The target is a Cyanovirin-N domain-containing protein from Purpureocillium, possibly just one domain of it.

Target sequence: MLPVTLTPTAMLGLFAAAAAQLTSQCQFVRFSPGFDPNDPISYTARCARVPGEPAEVCSELRLEHCFTNNDGSLGAAIDDNAERFTSSCPSCNVDSSGTIMFCICERLSKSYVYTSIRLGDFITVHDGLLACTTTVARQISECPVSWIGGPPRRRHFVG

Starting nanobody, numbered sequentially along the chain: QVQLVESVGGLVQPGDSLRLSCAASGPTVEIYGSAWFRQVPGKEREFVSHIGSDGKTLYADSVEGRFTISRDSAKRTVYLQMNTLAPEDTAAYYCAAWYRSRGGGGGPGYWTSWGQGTLVTVSS

Predicted starting complex, target first:
């Protein structure tokens, strides 16, 4: 009987199952690209507190300290002292499902490249709150249902 | 919503030039970024060029020096001038715009619009 060694593949399989929390527990709500200083780069989702249960929390995760730009490649930040990737990645967006963030990032050579990161590999869910290694999301009491067609607070702004 | 309409692409010979346009229609909103992407079937969508609200332009390495992005704000149109085309430039080209809107007293909403894509074929 050969001993079972813990290979990187076995650990990746376990990590991949845990990293699927974003797509399995959450409904994407909104991405802010961070061009307004009053609306920094952030990701908002409505997530189950416990997988498969109906109770949900809406939270907004500030992203500026979640990722780093390593010579044109996005990666996870390991602490919040890392320089914000947005200083060298001036244009970011997400796909329509909020699964992949892509950015135009500067290399050390000063050329620009298109690079992407799968958010579910780095964003986790804890009692319904989004988190990355450096940052825990804030809860939003009045979660927008959809940003398609405008903010859900239109009634507050009429008259 | 902002709608984006690309010009008709085309079939061209290697070394030819082609100019694509992408016109925005719909409500007057702040467009803070416009871009061109391209996609070859079976491959991931690839960044081509970007122009910000400040006029700063960015290019993928594969097109820098050959392609030029520009904007005519009065026509709400973004252009991609493609020079010295090669078979490797054959793709569906998509324009994109990042915009924010201002409701009546409400905070801004942020949206992305994509064109339907236009095929550029450079014969081999």

All structures and binding effects here are computed, so treat them as plausible predictions rather than measurements.

Judge the candidate with G to L at position 107: does predicted binding drop? No, it climbs sharply. This CDR3 glycine has no lasting contact, whereas leucine rests against target R30 in a shifted pose. Its nonpolar side chain probably suits the hydrocarbon stretch of the arginine. This candidate becomes the template.

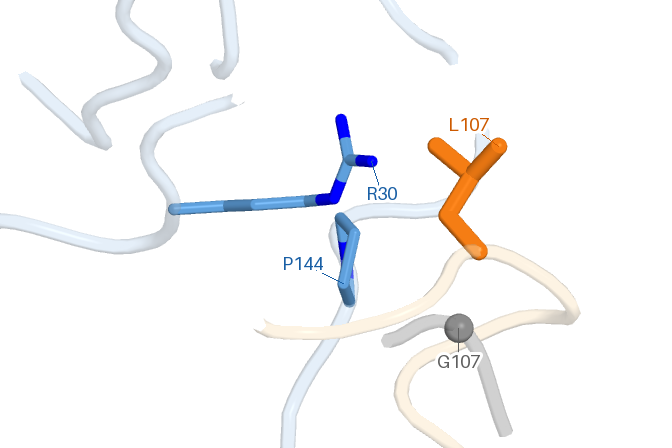
G to L at position 107 near target R30 and P144, with the old binder overlaid on the new pose, the old residue gray, the new orange and the target blue. Dashes in these pictures mark polar contacts in a single prediction; the text follows the consensus of the predictions, so the two can differ.

Does S to F at position 101 make the modelled association less stable? Yes, it does. The CDR3 serine hydrogen-bonds to the backbone of target I148, while phenylalanine lies against target W147. The pose moves, and binder Y32 loses its hydrogen bond to target N93. The aromatic contact apparently cannot repay these losses, and the template stands.

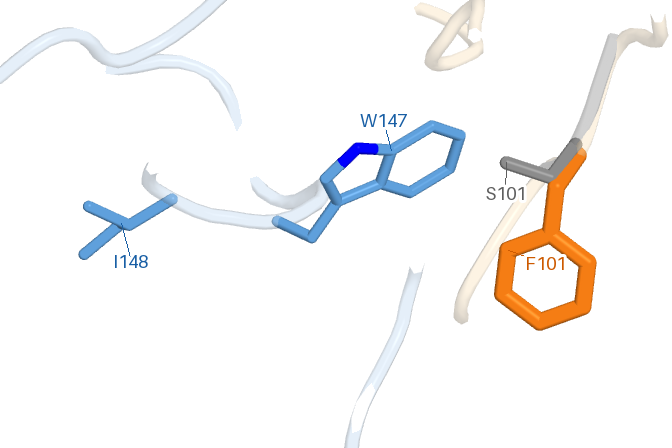
S to F at position 101, with target W147 and I148.

How would binding shift with S to F at position 101, G to Y at 109 and T to W at 112? It would probably hold steady, so the template stays. In a shifted pose, these CDR3 rings meet target R30, N93, V145, W147 and P151, and the tyrosine hydrogen-bonds to the V145 backbone. The added contacts may offset the lost bonds to target I148 and N93.

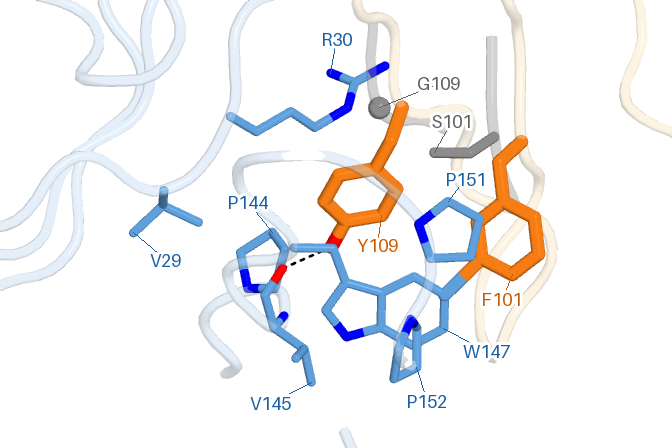
The edits at 101 and 109, with target R30, V145, W147 and P151.

Which direction does predicted affinity move with S to V at position 101, L to G at 107 and W to H at 111? Downward. Valine cannot hydrogen-bond to target I148, glycine only grazes target R30, and histidine gives up the tryptophan's broad contact with target W147 and P151. Any of these losses could contribute, and none of the edits is kept.

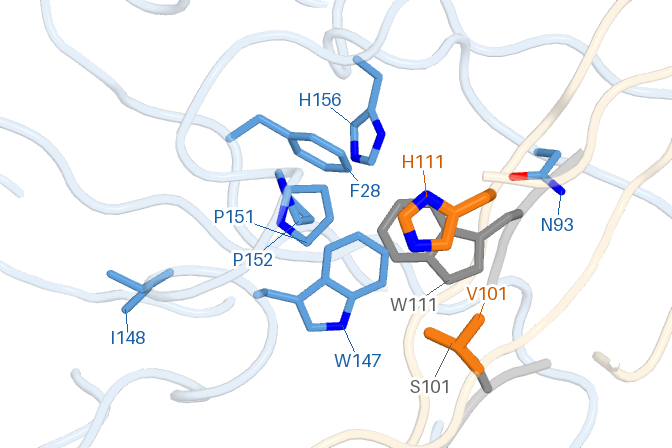
The edits at 101 and 111, with target N93, W147, I148 and P151.

Judge S to W at position 53, W to Q at 98 and T to W at 112: does predicted binding drop? No, it climbs. In CDR3, Q98 trades contact with target Y114 for F35 and hydrogen-bonds to N93, though binder Y32 loses that bond. W112 covers target N93 and F102, where threonine only brushed N93. Position 53 in CDR2 makes no stable contact either way. The credit cannot be divided, and all three edits enter the template.

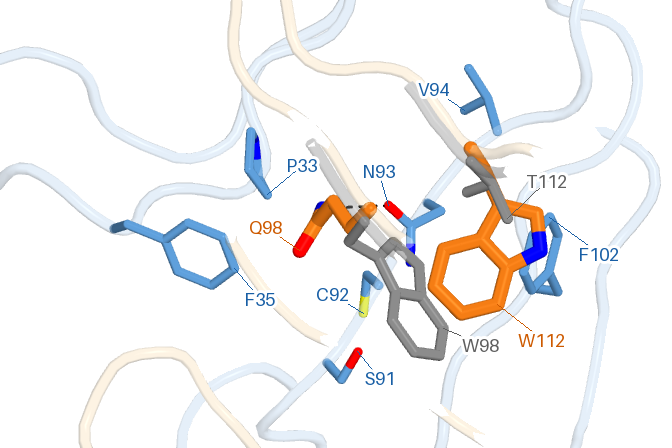
The edits at 98 and 112, with target F35, N93 and F102.

Do G to V at position 104, G to I at 109 and Y to F at 110 make the modelled association less stable? Yes, much less. F110 keeps target P33 and adds F35, but V104 loses the backbone hydrogen bond to target S146, and I109 finds no partner. The pose shifts, weakening CDR3's hold on target W147 and G149. Branched residues may restrict bends that glycine allows. The template is unchanged.

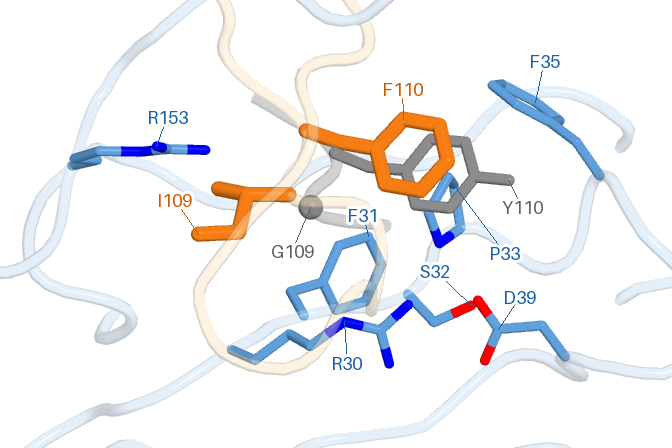
The edits at 109 and 110, with target R30, P33 and F35.

How would binding shift with Y to F at position 32, Y to R at 99 and G to F at 104? It would likely weaken greatly. F32 in CDR1 still meets target F35. However, the edits at 99 and 104 give up hydrogen bonds to the backbone of target G149, G150 and S146, and binder Q98 leaves target N93. The candidate is set aside.

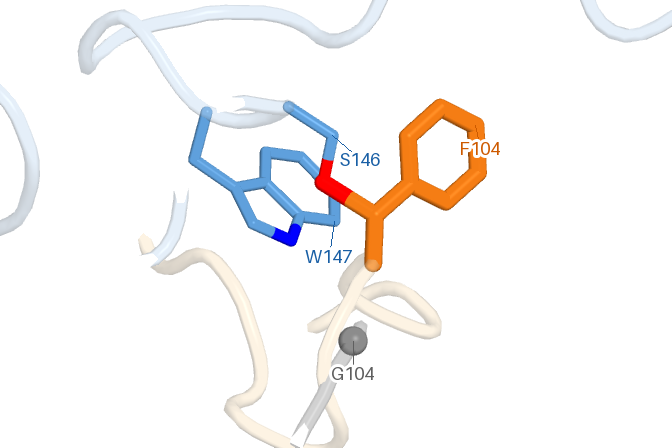
G to F at position 104, with target S146 and W147.

Which direction does predicted affinity move with R to Y at position 102, W to A at 111 and W to E at 112? Steeply downward, so the template holds. In the template, R102 pairs its backbone with target I148, and the tryptophans cover target W147, G150, P151, N93 and F102. Removing both rings is a plausible cause, but the candidate cannot be placed reliably, so its contacts are unknown.

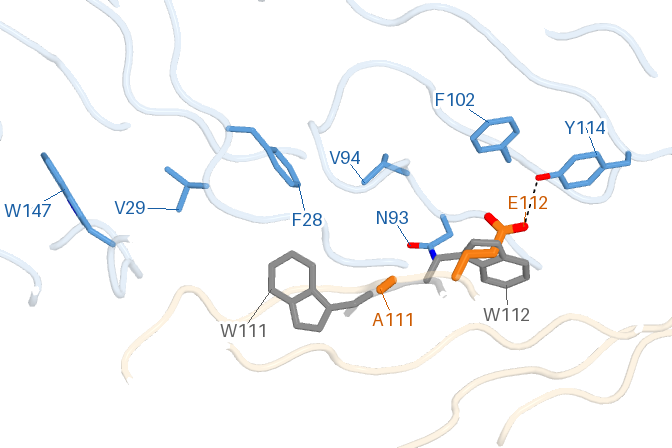
The edits at 111 and 112, with target N93, F102 and W147.

Judge W to K at position 111 alone: does predicted binding drop? Yes, severely, and again no trustworthy pose emerges. A flexible, charged lysine presumably cannot replace a broad ring against the largely nonpolar patch of target W147, G150 and P151. The template keeps W111.

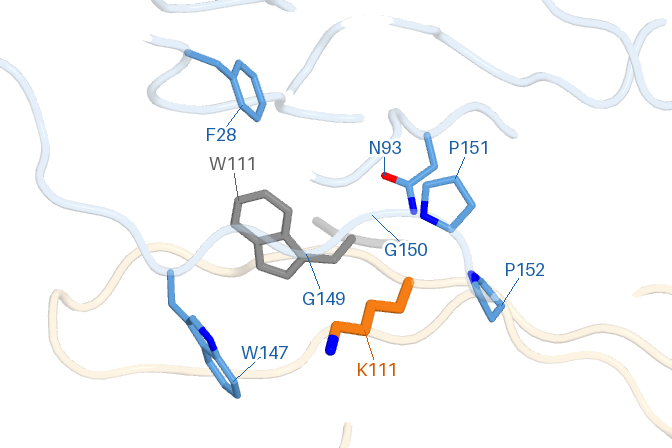
W to K at position 111, with target W147, G150 and P151.

Does Y to V at position 99 make the modelled association less stable? Yes, far less. Tyrosine hydrogen-bonds to the backbone of target G149 and G150, while the short, nonpolar valine makes no lasting contact. Binder Q98 also loses target N93, suggesting that Y99 helps position its neighbour. Tyrosine stays.

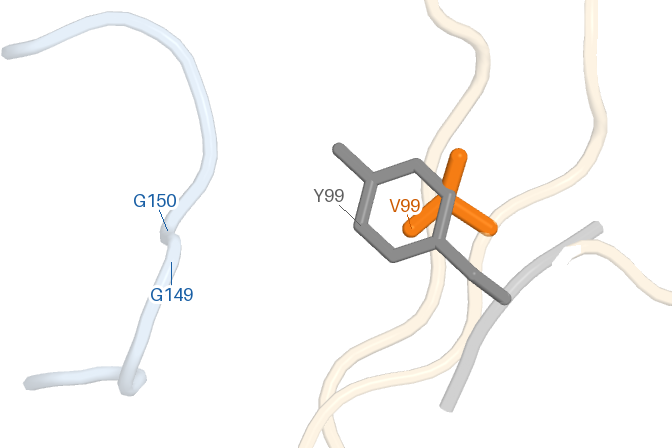
Y to V at position 99, with target G149 and G150.

How would binding shift with G to Y at position 109 alone? It would likely weaken. Where glycine skims target W147, tyrosine presses against it and hydrogen-bonds to the V145 backbone. Yet binder Y99 and L107 lose hydrogen bonds to target G149 and W147, so the local gain seems to cost the loop its fit. The edit is dropped.

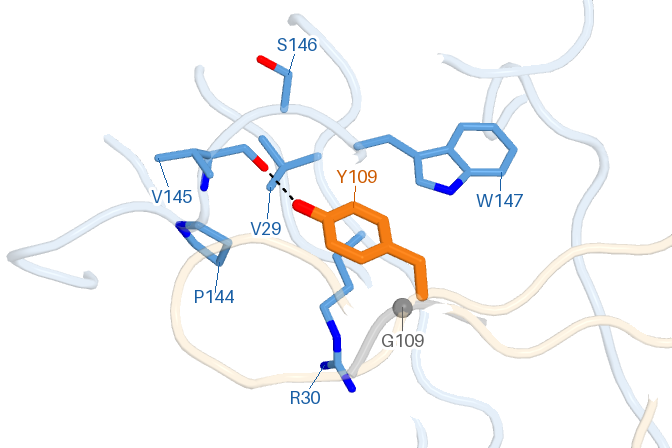
G to Y at position 109, with target V145 and W147.

Which direction does predicted affinity move with Y to N at position 99, S to M at 101 and P to D at 108? Downward. N99 loses the bonds to target G149 and G150, and M101 trades the I148 bond for contact with target W147 and P151. D108 keeps a backbone bond to target R30 but sits near target D36, where like charges may repel. The shifted pose gains some contacts and loses others, and the template remains.

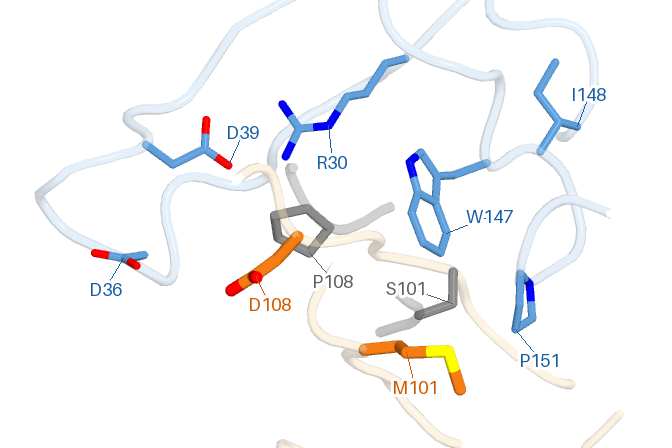
The edits at 101 and 108, with target R30, D36, W147 and P151.

Judge L to V at position 58, R to F at 102 and P to D at 108: does predicted binding drop? Yes, heavily. V58 in CDR2 preserves contact with target Y112, but positions 102 and 108 lose their backbone bonds to target I148 and R30. The pose moves and further hydrogen bonds break, perhaps because proline helps shape the loop. Nothing is carried forward.

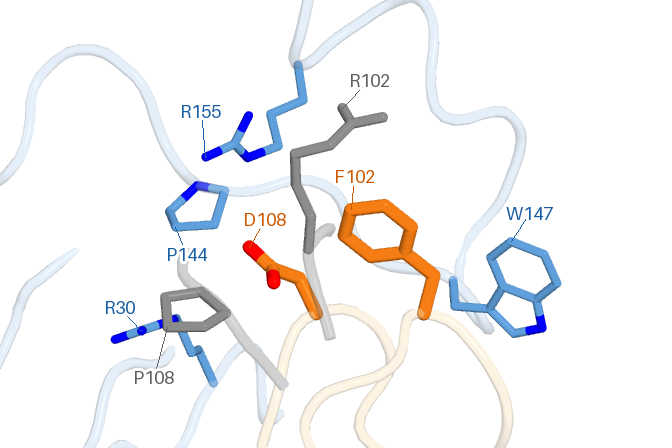
The edits at 102 and 108 near target R30 and W147, with the old binder overlaid on the new pose.

Do V to T at position 29, S to A at 101 and Y to H at 110 make the modelled association less stable? Yes, considerably. A101 lacks the bond to target I148, while H110 keeps target P33 and adds W147. The pose shifts: T29 and its CDR1 neighbours meet the target's tail, with a salt bridge to R153, but contacts with target S91, F35 and N93 are lost. This looks like a poor exchange, and the template stands.

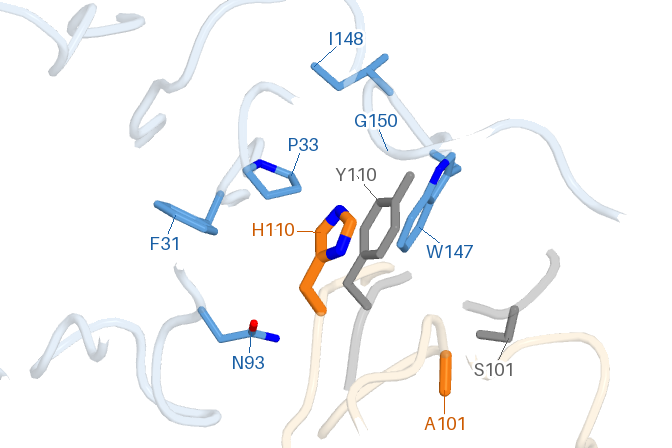
The edits at 101 and 110 near target P33, W147 and I148, with the old binder overlaid on the new pose.

How would binding shift with Y to F at position 59, R to Y at 102 and G to S at 103? It would probably strengthen. S103 sits more closely against target W147 than glycine does, and binder Q98 gains a hydrogen bond to target S91. Position 59 still only brushes target Y112, while bonds to target I148 and G149 disappear. These mixed changes do not clearly explain the gain. All three edits join the template.

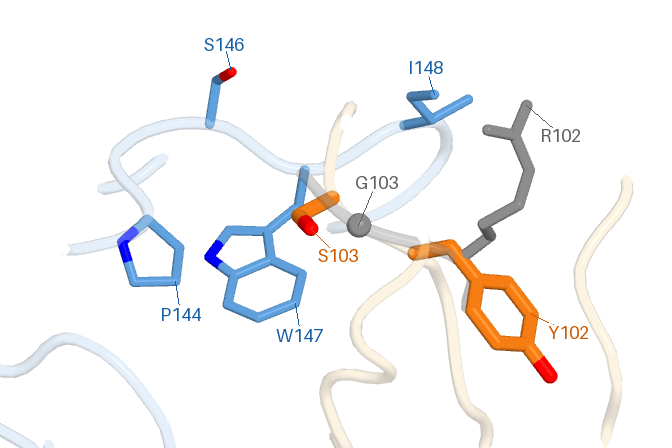
The edits at 102 and 103, with target S146, W147 and I148.

Which direction does predicted affinity move with V to L at position 29, S to H at 101 and G to Y at 109? It stays about level. Position 29 remains out of contact, and Y109 leans more fully on target W147. In this template, S101 only grazes W147, as does histidine, so there may be little to lose there. The template is retained.

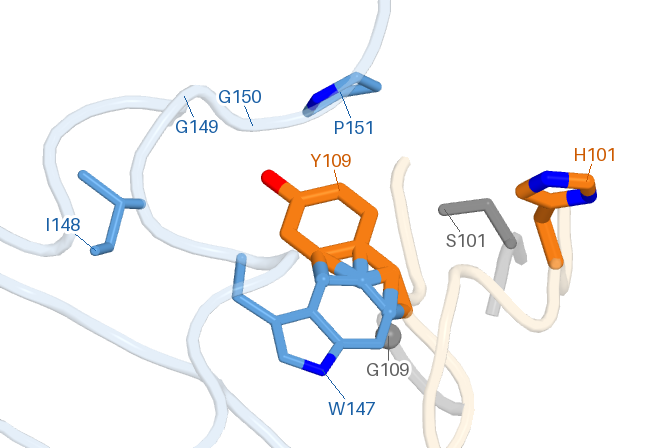
The edits at 101 and 109, with target W147 and I148.

Judge G to S at position 104, G to Y at 109 and W to K at 111: does predicted binding drop? Yes, sharply. In a shifted pose, S104 and Y109 lose even the glycines' light contacts, K111 leaves target W147 and P151, and binder W112 slips off target F102. New contacts from binder Q98 do not appear to compensate. The result agrees with the earlier lysine edit, and the candidate is discarded.

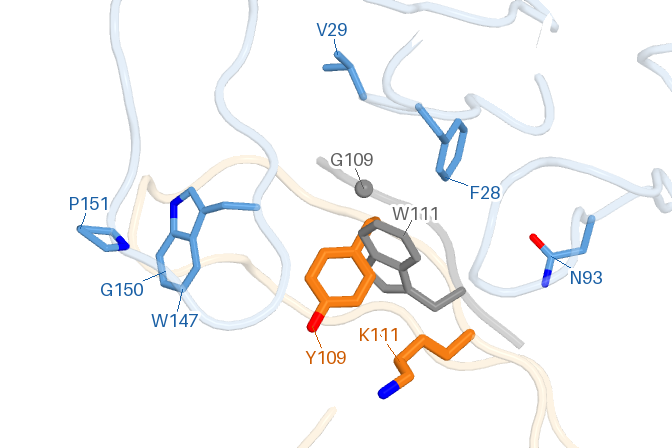
The edits at 109 and 111, with target N93, W147 and P151.

The best design is the template carrying W53, F59, Q98, Y102, S103, L107 and W112. It is predicted to bind far better than the start, with moderate confidence in its interface.

Final sequence: QVQLVESVGGLVQPGDSLRLSCAASGPTVEIYGSAWFRQVPGKEREFVSHIGWDGKTLFADSVEGRFTISRDSAKRTVYLQMNTLAPEDTAAYYCAAQYRSYSGGGLPGYWWSWGQGTLVTVSS

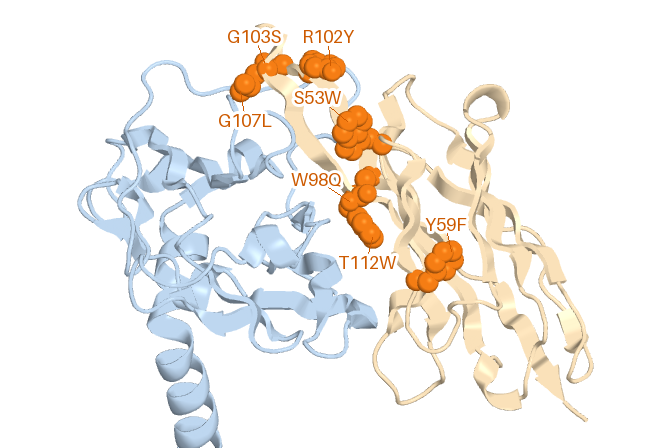
The final complex, with the target pale blue, the binder pale orange and side chains that differ from the start as orange spheres.

The predictions favor a CDR3 with leucine at 107 against target R30, tryptophan at 111 against target W147 and P151, and tyrosine at 99 beside that same target loop. Single edits support each of these. Polar Q98 at target S91 and N93, bulky W112 at target N93 and F102, and small S103 at target W147 are favored only as parts of groups.

Around them, binder P108 offers its backbone to target R30, and binder Y32 and Y110 set rings against target F35 and P33. Binder F37, F47, H50 and L58 cover target I104, Y112 and Y114, though their individual importance is untested.

The predictions argue against lysine at 111, replacing Y99, and probably an acid at 108 near target D36. No candidate that replaces S101, G104 or G109 improves on its template. Added bulk appears useful here only when the rest of the loop keeps its fit.